A minibinder against a DUF1805 protein

The surface covered by the binder ran across several strands of the target, the neighbouring loops and a short stretch of helix. It offered aromatic rings and aliphatic side chains to lean on, with histidines and other polar groups among them. The target was a DUF1805 domain-containing protein from Planctomycetota, and the binder was an 81-residue miniprotein that met it with two helices.

The target sequence was: MSLTKLGYSHRILETPYGPVLGCSYRWPTGQYCAIHTDQGILGCGLYDCEVATKFSMPVAIARGTPDKPLREPEDLLEAKVAEVSEAAMQAGVVPGMTGLEAIAKLLRFS

The starting binder was: SSSSASKFLAFAKANEDFQDEDMEEIEAAVERAAAEAAASGDSESSEEEIVELIDQKMLEFIEKNFEFMRSFKEELERESQ

Predicted complex (target, then binder):
Amino acid sequence: MSLTKLGYSHRILETPYGPVLGCSYRWPTGQYCAIHTDQGILGCGLYDCEVATKFSMPVAIARGTPDKPLREPEDLLEAKVAEVSEAAMQAGVVPGMTGLEAIAKLLRFS
Amino acid sequence: SSSSASKFLAFAKANEDFQDEDMEEIEAAVERAAAEAAASGDSESSEEEIVELIDQKMLEFIEKNFEFMRSFKEELERESQ
Repeated sequence: MSLTKLGYSHRILETPYGPVLGCSYRWPTGQYCAIHTDQGILGCGLYDCEVATKFSMPVAIARGTPDKPLREPEDLLEAKVAEVSEAAMQAGVVPGMTGLEAIAKLLRFS
Repeated sequence: SSSSASKFLAFAKANEDFQDEDMEEIEAAVERAAAEAAASGDSESSEEEIVELIDQKMLEFIEKNFEFMRSFKEELERESQ
């Protein structure tokens, strides 16, 4: 088995609302990407919001489609939010938003 | 420049360094398990065990990212009080 199949990257993404940290991870049986902000996380669907609620922080989960799978953090910006933690709901994030709209809400929440 | 922007950039850099170090530890743990499996000679059972180890370590790593973000958010809240 090739251990070089583990991949990861981190980068600052510029958005109209400010900088955020984009990350991606890949391993033989799975993949995860997320955007981190100083107010919360927009992630793909590896975890549900039940896990995010355990951490008492704003988390929004976006889901891809077969045509637009979520592999890189930039993919999250156009994806649709499917689930939100209680803290993310309090920041104004709701299912159906694009990821970019969710980022806007998170960066304005104080 | 803004104090908030500076703090976020420092947080992003610290989070990047943290994730790189943890990924190196995961890679090392997998290499050790693969070496032990090669010495034992049971490749089918060992391959499945290595895949499970990778899954476990990656999920743990992602959970550590949540803890790291929570710690940063708590620090920001203390500074604002």

Every structure and every change in binding described here came from computation, and none was measured. At each step, a script made swaps in the best design so far, which I will call the parent sequence. Swaps always name binder residues.

Step one was K7R, and the binder bearing it was predicted to stick to the target better than the parent sequence. The lysine, in the first helix, had no steady contact, while the arginine just reached target D38. Elsewhere, binder N15, D20 and E63 gained hydrogen bonds to target H36, H10 and Y47, respectively. Arginine suits a nearby carboxylate, though so light a touch may not explain the whole gain. K7R was carried forward.

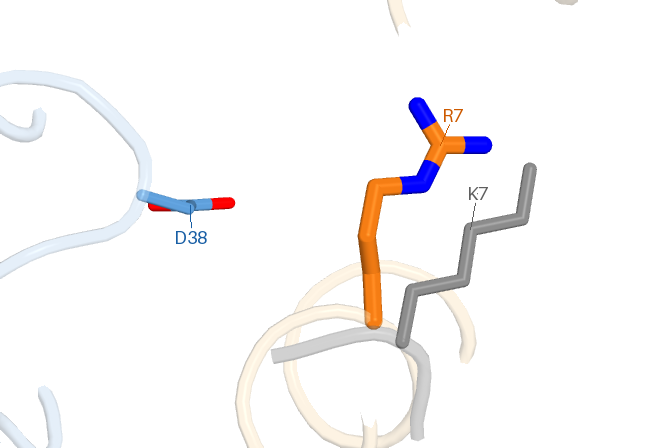
K7R is shown near target D38, with the old side chain in gray, the new one in orange and target residues in blue. Each close-up shows one of several predicted models, with close polar atoms joined by dashes; some don't hold up in repeat predictions, and the text doesn't count them.

Step two, Q19S/E31D/L59F, brought a large loss in predicted affinity, and the model could not place the variant with confidence. In the parent sequence, binder Q19 had hydrogen-bonded to and rested against target H10 and Y25, binder L59 had leaned on target L46, and position 31 had no steady partner. Serine may have been too short, or phenylalanine too bulky, but the swaps could not be judged separately.

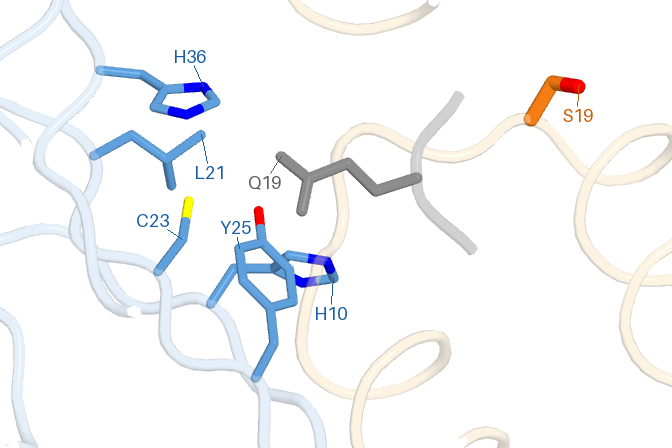
Q19S is shown with target H10, L21 and Y25, with the variant laid onto the earlier design's pose.

In step three, the E27M/E31L/I54W variant was predicted to bind far worse than the parent sequence. It too lacked a reliable binding position. Binder E27 had lain against target L6, and binder I54, in the second helix, against target W27 and P28. A tryptophan might well crowd a space that had fitted isoleucine, although the other swaps could have contributed.

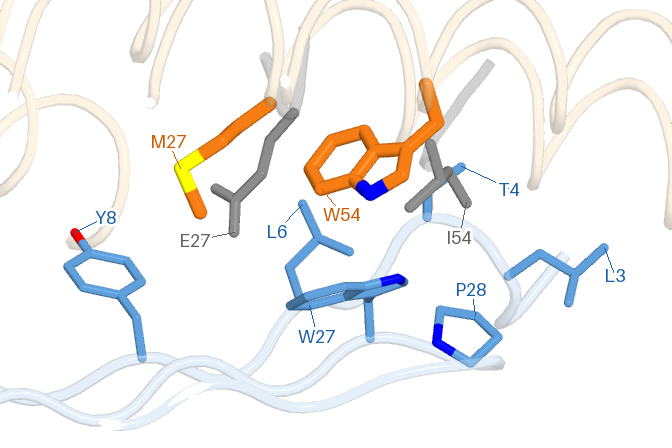
I54W and E27M are shown with target L6, W27 and P28, with the variant laid onto the earlier design's pose.

Step four was M23K, which, according to the prediction, made the binder far worse at holding the target. The methionine had nestled against target L6 and Y8, and with lysine no convincing complex emerged. Here a single swap was responsible. Lysine is similarly long and flexible, so the likely problem was putting a charge against a hydrophobic patch.

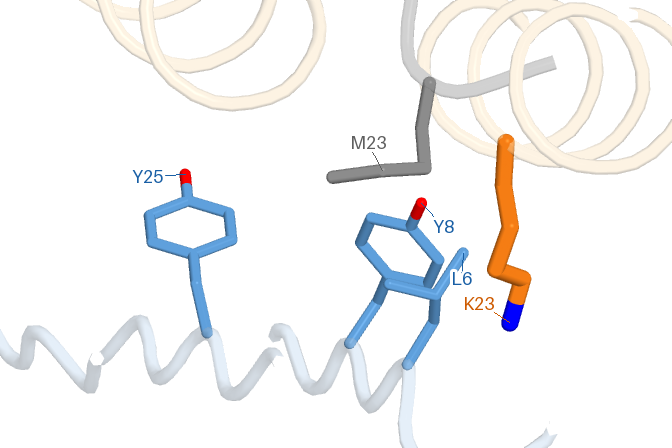
M23K is shown with target L6, Y8 and Y25.

In step five, the predicted affinity conferred by N15L/E16R/Q19I exceeded that of the parent sequence. Binder L15 gave up the asparagine's hydrogen bond to target H36 but packed against both H36 and L21. Binder R16 kept the glutamate's contacts with target H10 and L21 and added hydrogen bonds to H10, including its backbone. Binder I19 traded the glutamine's hydrogen bonds for packing on target Y8 and H10.

So glutamine's hydrogen bonds were dispensable in this setting, and side-chain bulk may have mattered more at position 19. The credit belonged to the group, and all three swaps were kept.

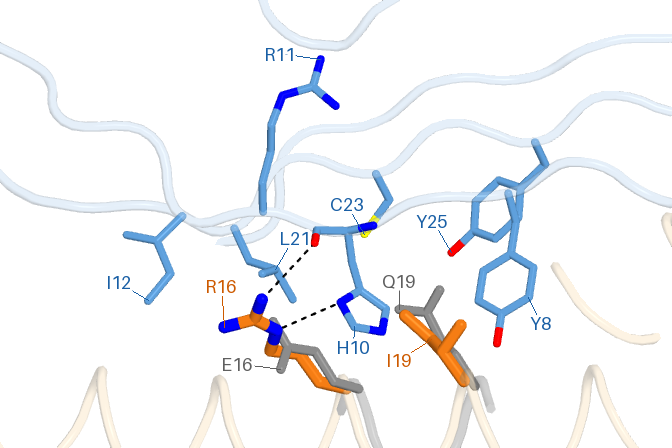
Q19I and E16R are shown with target Y8, H10, L21 and Y25.

Step six introduced R7V/F8I/D20Y, which sharply decreased predicted affinity. Binder R7 by then formed a salt bridge with target D38, which valine only brushed. Binder F8 had spread across target I12, P19, V20 and L21, whereas isoleucine reached P19 and L107. Binder D20 had hydrogen-bonded to target Y8 and H10, while tyrosine merely grazed Y8, and binder R16 lost its bonds to H10 too. A little new packing elsewhere apparently could not repay all this.

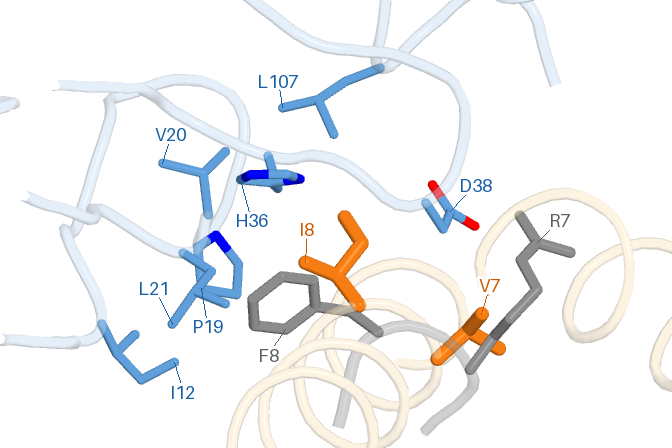
F8I and R7V are shown with target I12, P19, V20, L21, D38 and L107.

At step seven, the binder bearing R16M/Q56R/R70A was expected to stick about as well as the parent sequence. Binder M16 still lay on target H10 and L21, without the arginine's hydrogen bonds. Position 56 had no steady contact either way, and binder A70 still touched target F55. This suggested that a long side chain could do much of the job at position 16 through packing. The parent sequence stayed.

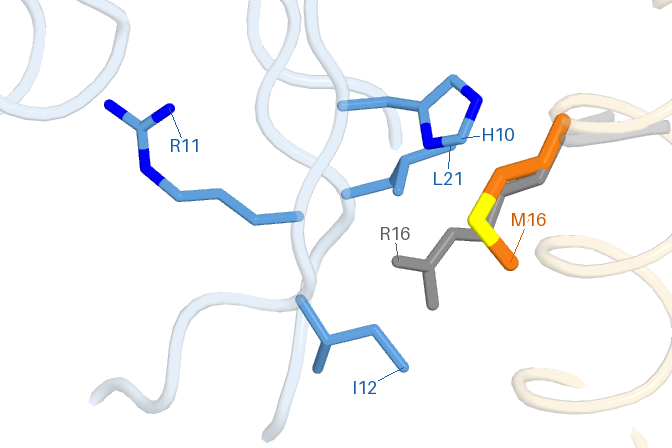
R16M is shown with target H10, R11, I12 and L21.

Step eight, E27L/I54E, gave a steep drop in predicted affinity and no trustworthy pose. Binder E27 had been only grazing target L6, while binder I54 had been packed against target W27 and P28. Burying a carboxylate against those rings would be costly. Still, both failed swaps at position 54 came with a swap at 27, so the blame remained shared.

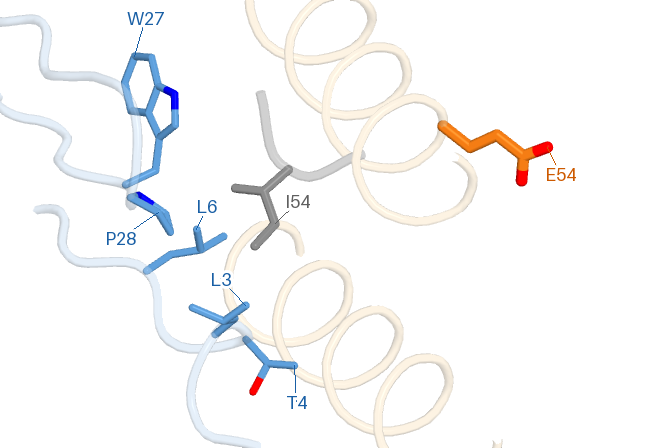
I54E is shown with target L6, W27 and P28, with the variant laid onto the earlier design's pose.

In step nine, the I50V/D55S/F66M variant was modelled as binding better than the parent sequence. Binder V50 came lightly against target T4, where isoleucine had no steady contact. Binder S55 preserved the aspartate's hydrogen bonds to target W27 and T29 without its charge. Binder F66 had touched target I41, V51, F55 and V59, and methionine settled among Y47, A52, F55 and M57 instead. A flexible chain may have fitted that hydrophobic pocket more easily than a rigid ring. The three swaps went forward together.

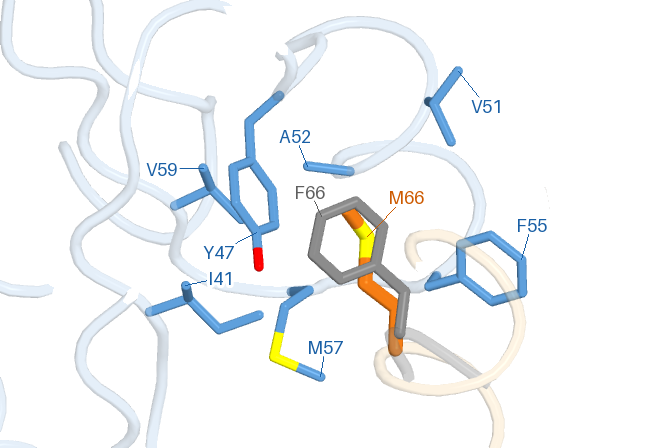
F66M is shown among target I41, Y47, V51, A52, F55, M57 and V59.

Step ten was M58L/M66Y, which the prediction said made the binder much worse at holding the target. Binder position 58 moved from target Y25 and W27 to W27 and Y32. Binder Y66 touched more of the pocket than methionine had, but binder S55 lost its hydrogen bond to target W27, and binder R16 its bond to the backbone of target H10. Perhaps the larger ring or the branched leucine shifted the helices. More neighbours did not mean a better predicted fit.

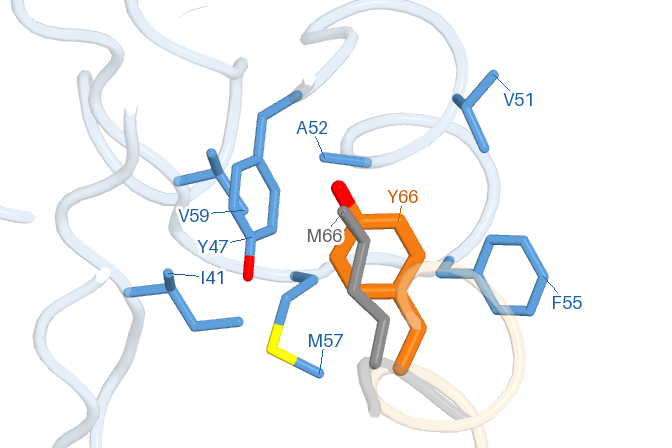
M66Y is shown among target I41, Y47, V51, A52, F55, M57 and V59.

In step eleven, the computed affinity conferred by E47I/E63P/E79L roughly equalled that of the parent sequence. Binder position 47 touched target L3 before and after, and position 79 had no steady partner. Binder E63 had rested on target V51 and F55, which proline only skimmed. With little changed at the interface, these swaps were set aside.

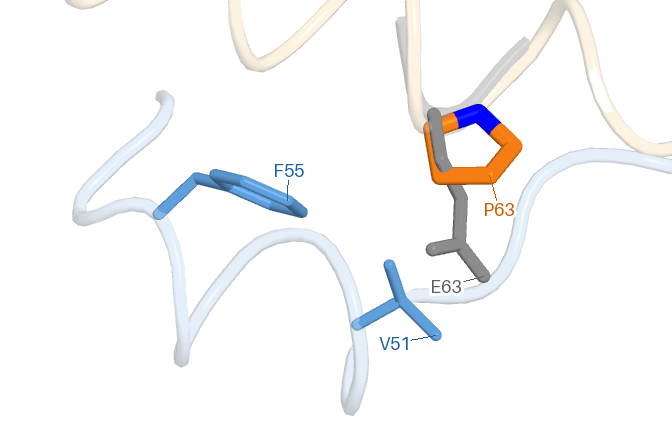
E63P is shown with target V51 and F55.

Step twelve introduced V51L/E63P, which increased predicted affinity. Binder position 51 shifted from target T29 to P28, and binder P63 sat against target F55. Binder M58 gained a backbone hydrogen bond to target Y32, binder L59 reached target W27, and binder N65 bonded to target H36, though binder M23 left target L6.

Because the proline had just appeared in a neutral variant, the longer leucine was a plausible source of the gain, but it was never tested alone. Both swaps joined the parent sequence.

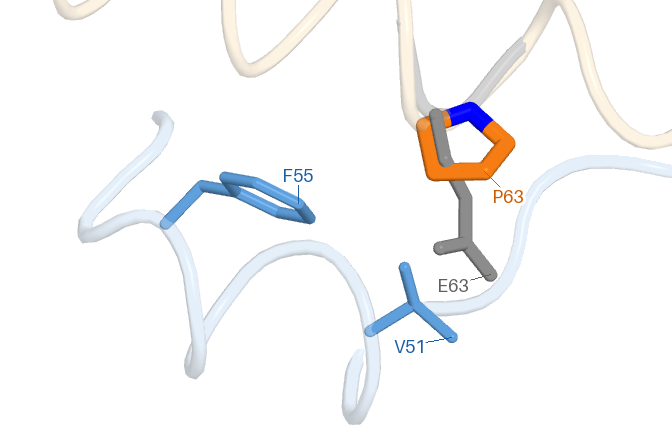
E63P is shown beside target V51 and F55.

At step thirteen, the binder bearing F11H/R16S was predicted to stick far less well than the parent sequence. Binder F11 had covered target H36, T37 and D38, while histidine kept only D38. Binder S16 still touched target H10 but lost the hydrogen bonds and the reach to L21. Since methionine had been tolerated there, lost length and packing seemed a likelier cause than lost charge, along with any cost of the histidine.

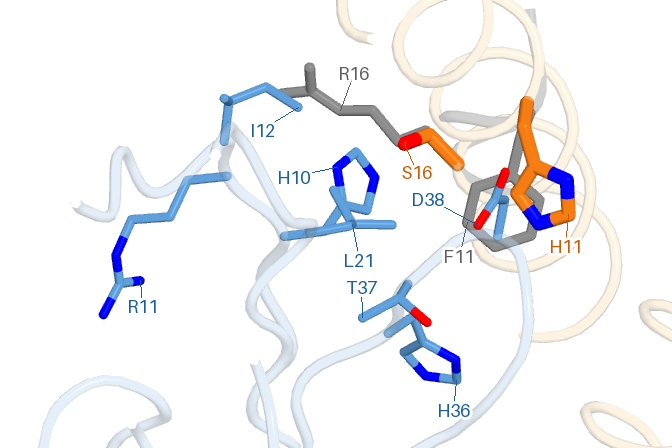
R16S and F11H are shown with target H10, L21, H36, T37 and D38.

Step fourteen, E27N/S55M/E67Y, produced a large predicted loss of affinity. Binder positions 27 and 67 kept their partners, target L6 and F55. Binder M55 lay against target W27 and T29 but could not make serine's hydrogen bonds, and binder M58 and L59 lost contacts nearby. Aspartate and serine had both bonded there, so the site probably favored a small polar group, although this swap was not isolated.

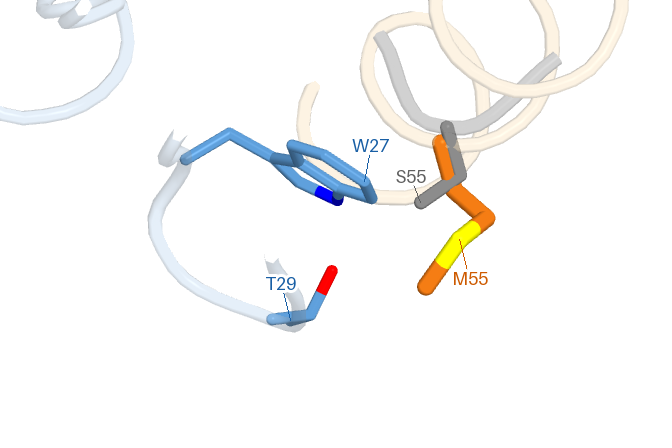
S55M is shown with target W27 and T29.

In step fifteen, the I62Y variant was computed to bind far worse than the parent sequence. The isoleucine had been tucked against target Y32, L46 and Y47, and with tyrosine the model found no dependable arrangement. This lone swap suggested a snug hydrophobic site with no room for a long ring tipped by a hydroxyl.

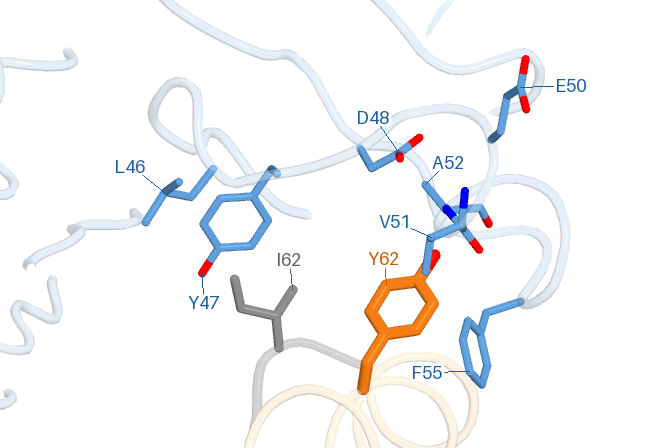
I62Y is shown with target L46, Y47, V51 and F55, with the variant laid onto the earlier design's pose.

Step sixteen was E67Q/E75K, which by the prediction left the binder about as good at holding the target. Binder Q67 rested on target F55 as the glutamate had, and position 75 had no steady contact. Binder N65 lost its bond to target H36 without evident penalty. Neither negative charge seemed necessary, and the parent sequence was retained.

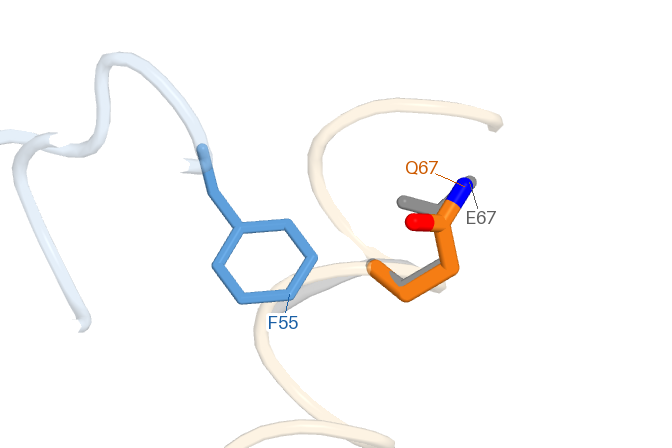
E67Q is shown with target F55.

In step seventeen, the predicted affinity conferred by E31S about matched that of the parent sequence. The glutamate had grazed target S2 and L3, and serine grazed T4. This position on the rim apparently contributed little, and the swap was not adopted.

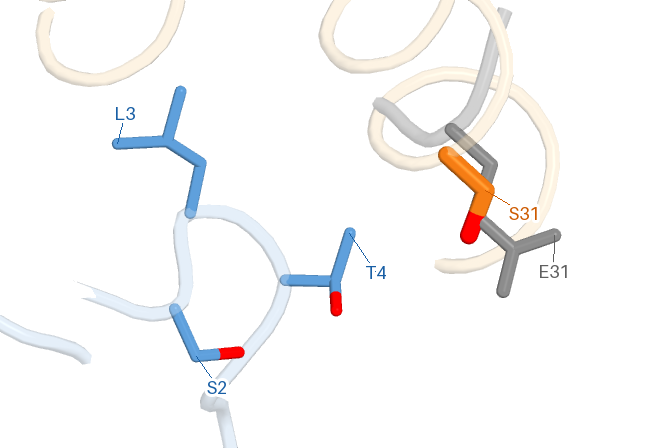
E31S is shown with target S2, L3 and T4.

The best design overall came from step twelve and carried K7R/N15L/E16R/Q19I/I50V/V51L/D55S/E63P/F66M. It was predicted to bind far better than the starting design, with a confidently modelled interface.

Its sequence was: SSSSASRFLAFAKALRDFIDEDMEEIEAAVERAAAEAAASGDSESSEEEVLELISQKMLEFIPKNMEFMRSFKEELERESQ

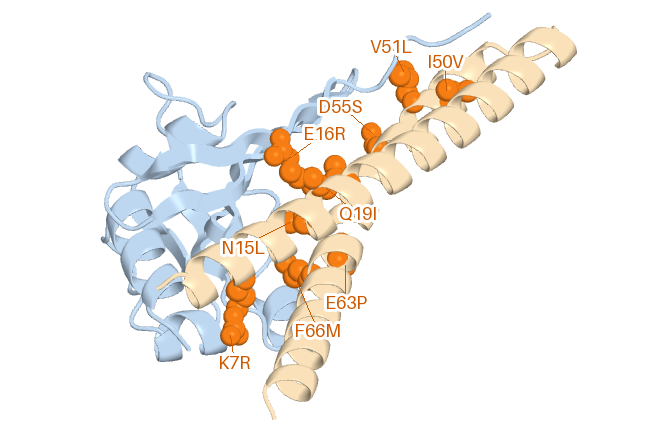
The whole final complex is shown with the target in pale blue, the binder in pale orange and the side chains that differ from the start as orange spheres.

So what did this target want? Along the binder's first helix, the predictions favored hydrophobic coverage: phenylalanines at 8 and 11, leucine at 15, isoleucine at 19, and methionine at 23 against target Y8 and Y25. They also favored arginine at 7 near target D38, a long side chain at 16 over target H10 and L21, and aspartate at 20 bonding to target Y8 and H10.

Along the second helix, they favored aliphatic residues at 51 and 54 against target P28 and W27, a small hydrogen-bonding residue at 55, methionine at 58, isoleucine at 62, and methionine at 66 in the pocket beside target F55. Proline at 63 was accommodated.

The clearest things to avoid, each shown by a single swap, were lysine at 23 and tyrosine at 62. Grouped swaps also argued, less directly, against serine at 16 or 19, charge or great bulk at 54, methionine at 55 and tyrosine at 66. Overall, the predictions favored well-fitted hydrophobic side chains, with polar groups where the target offered them partners.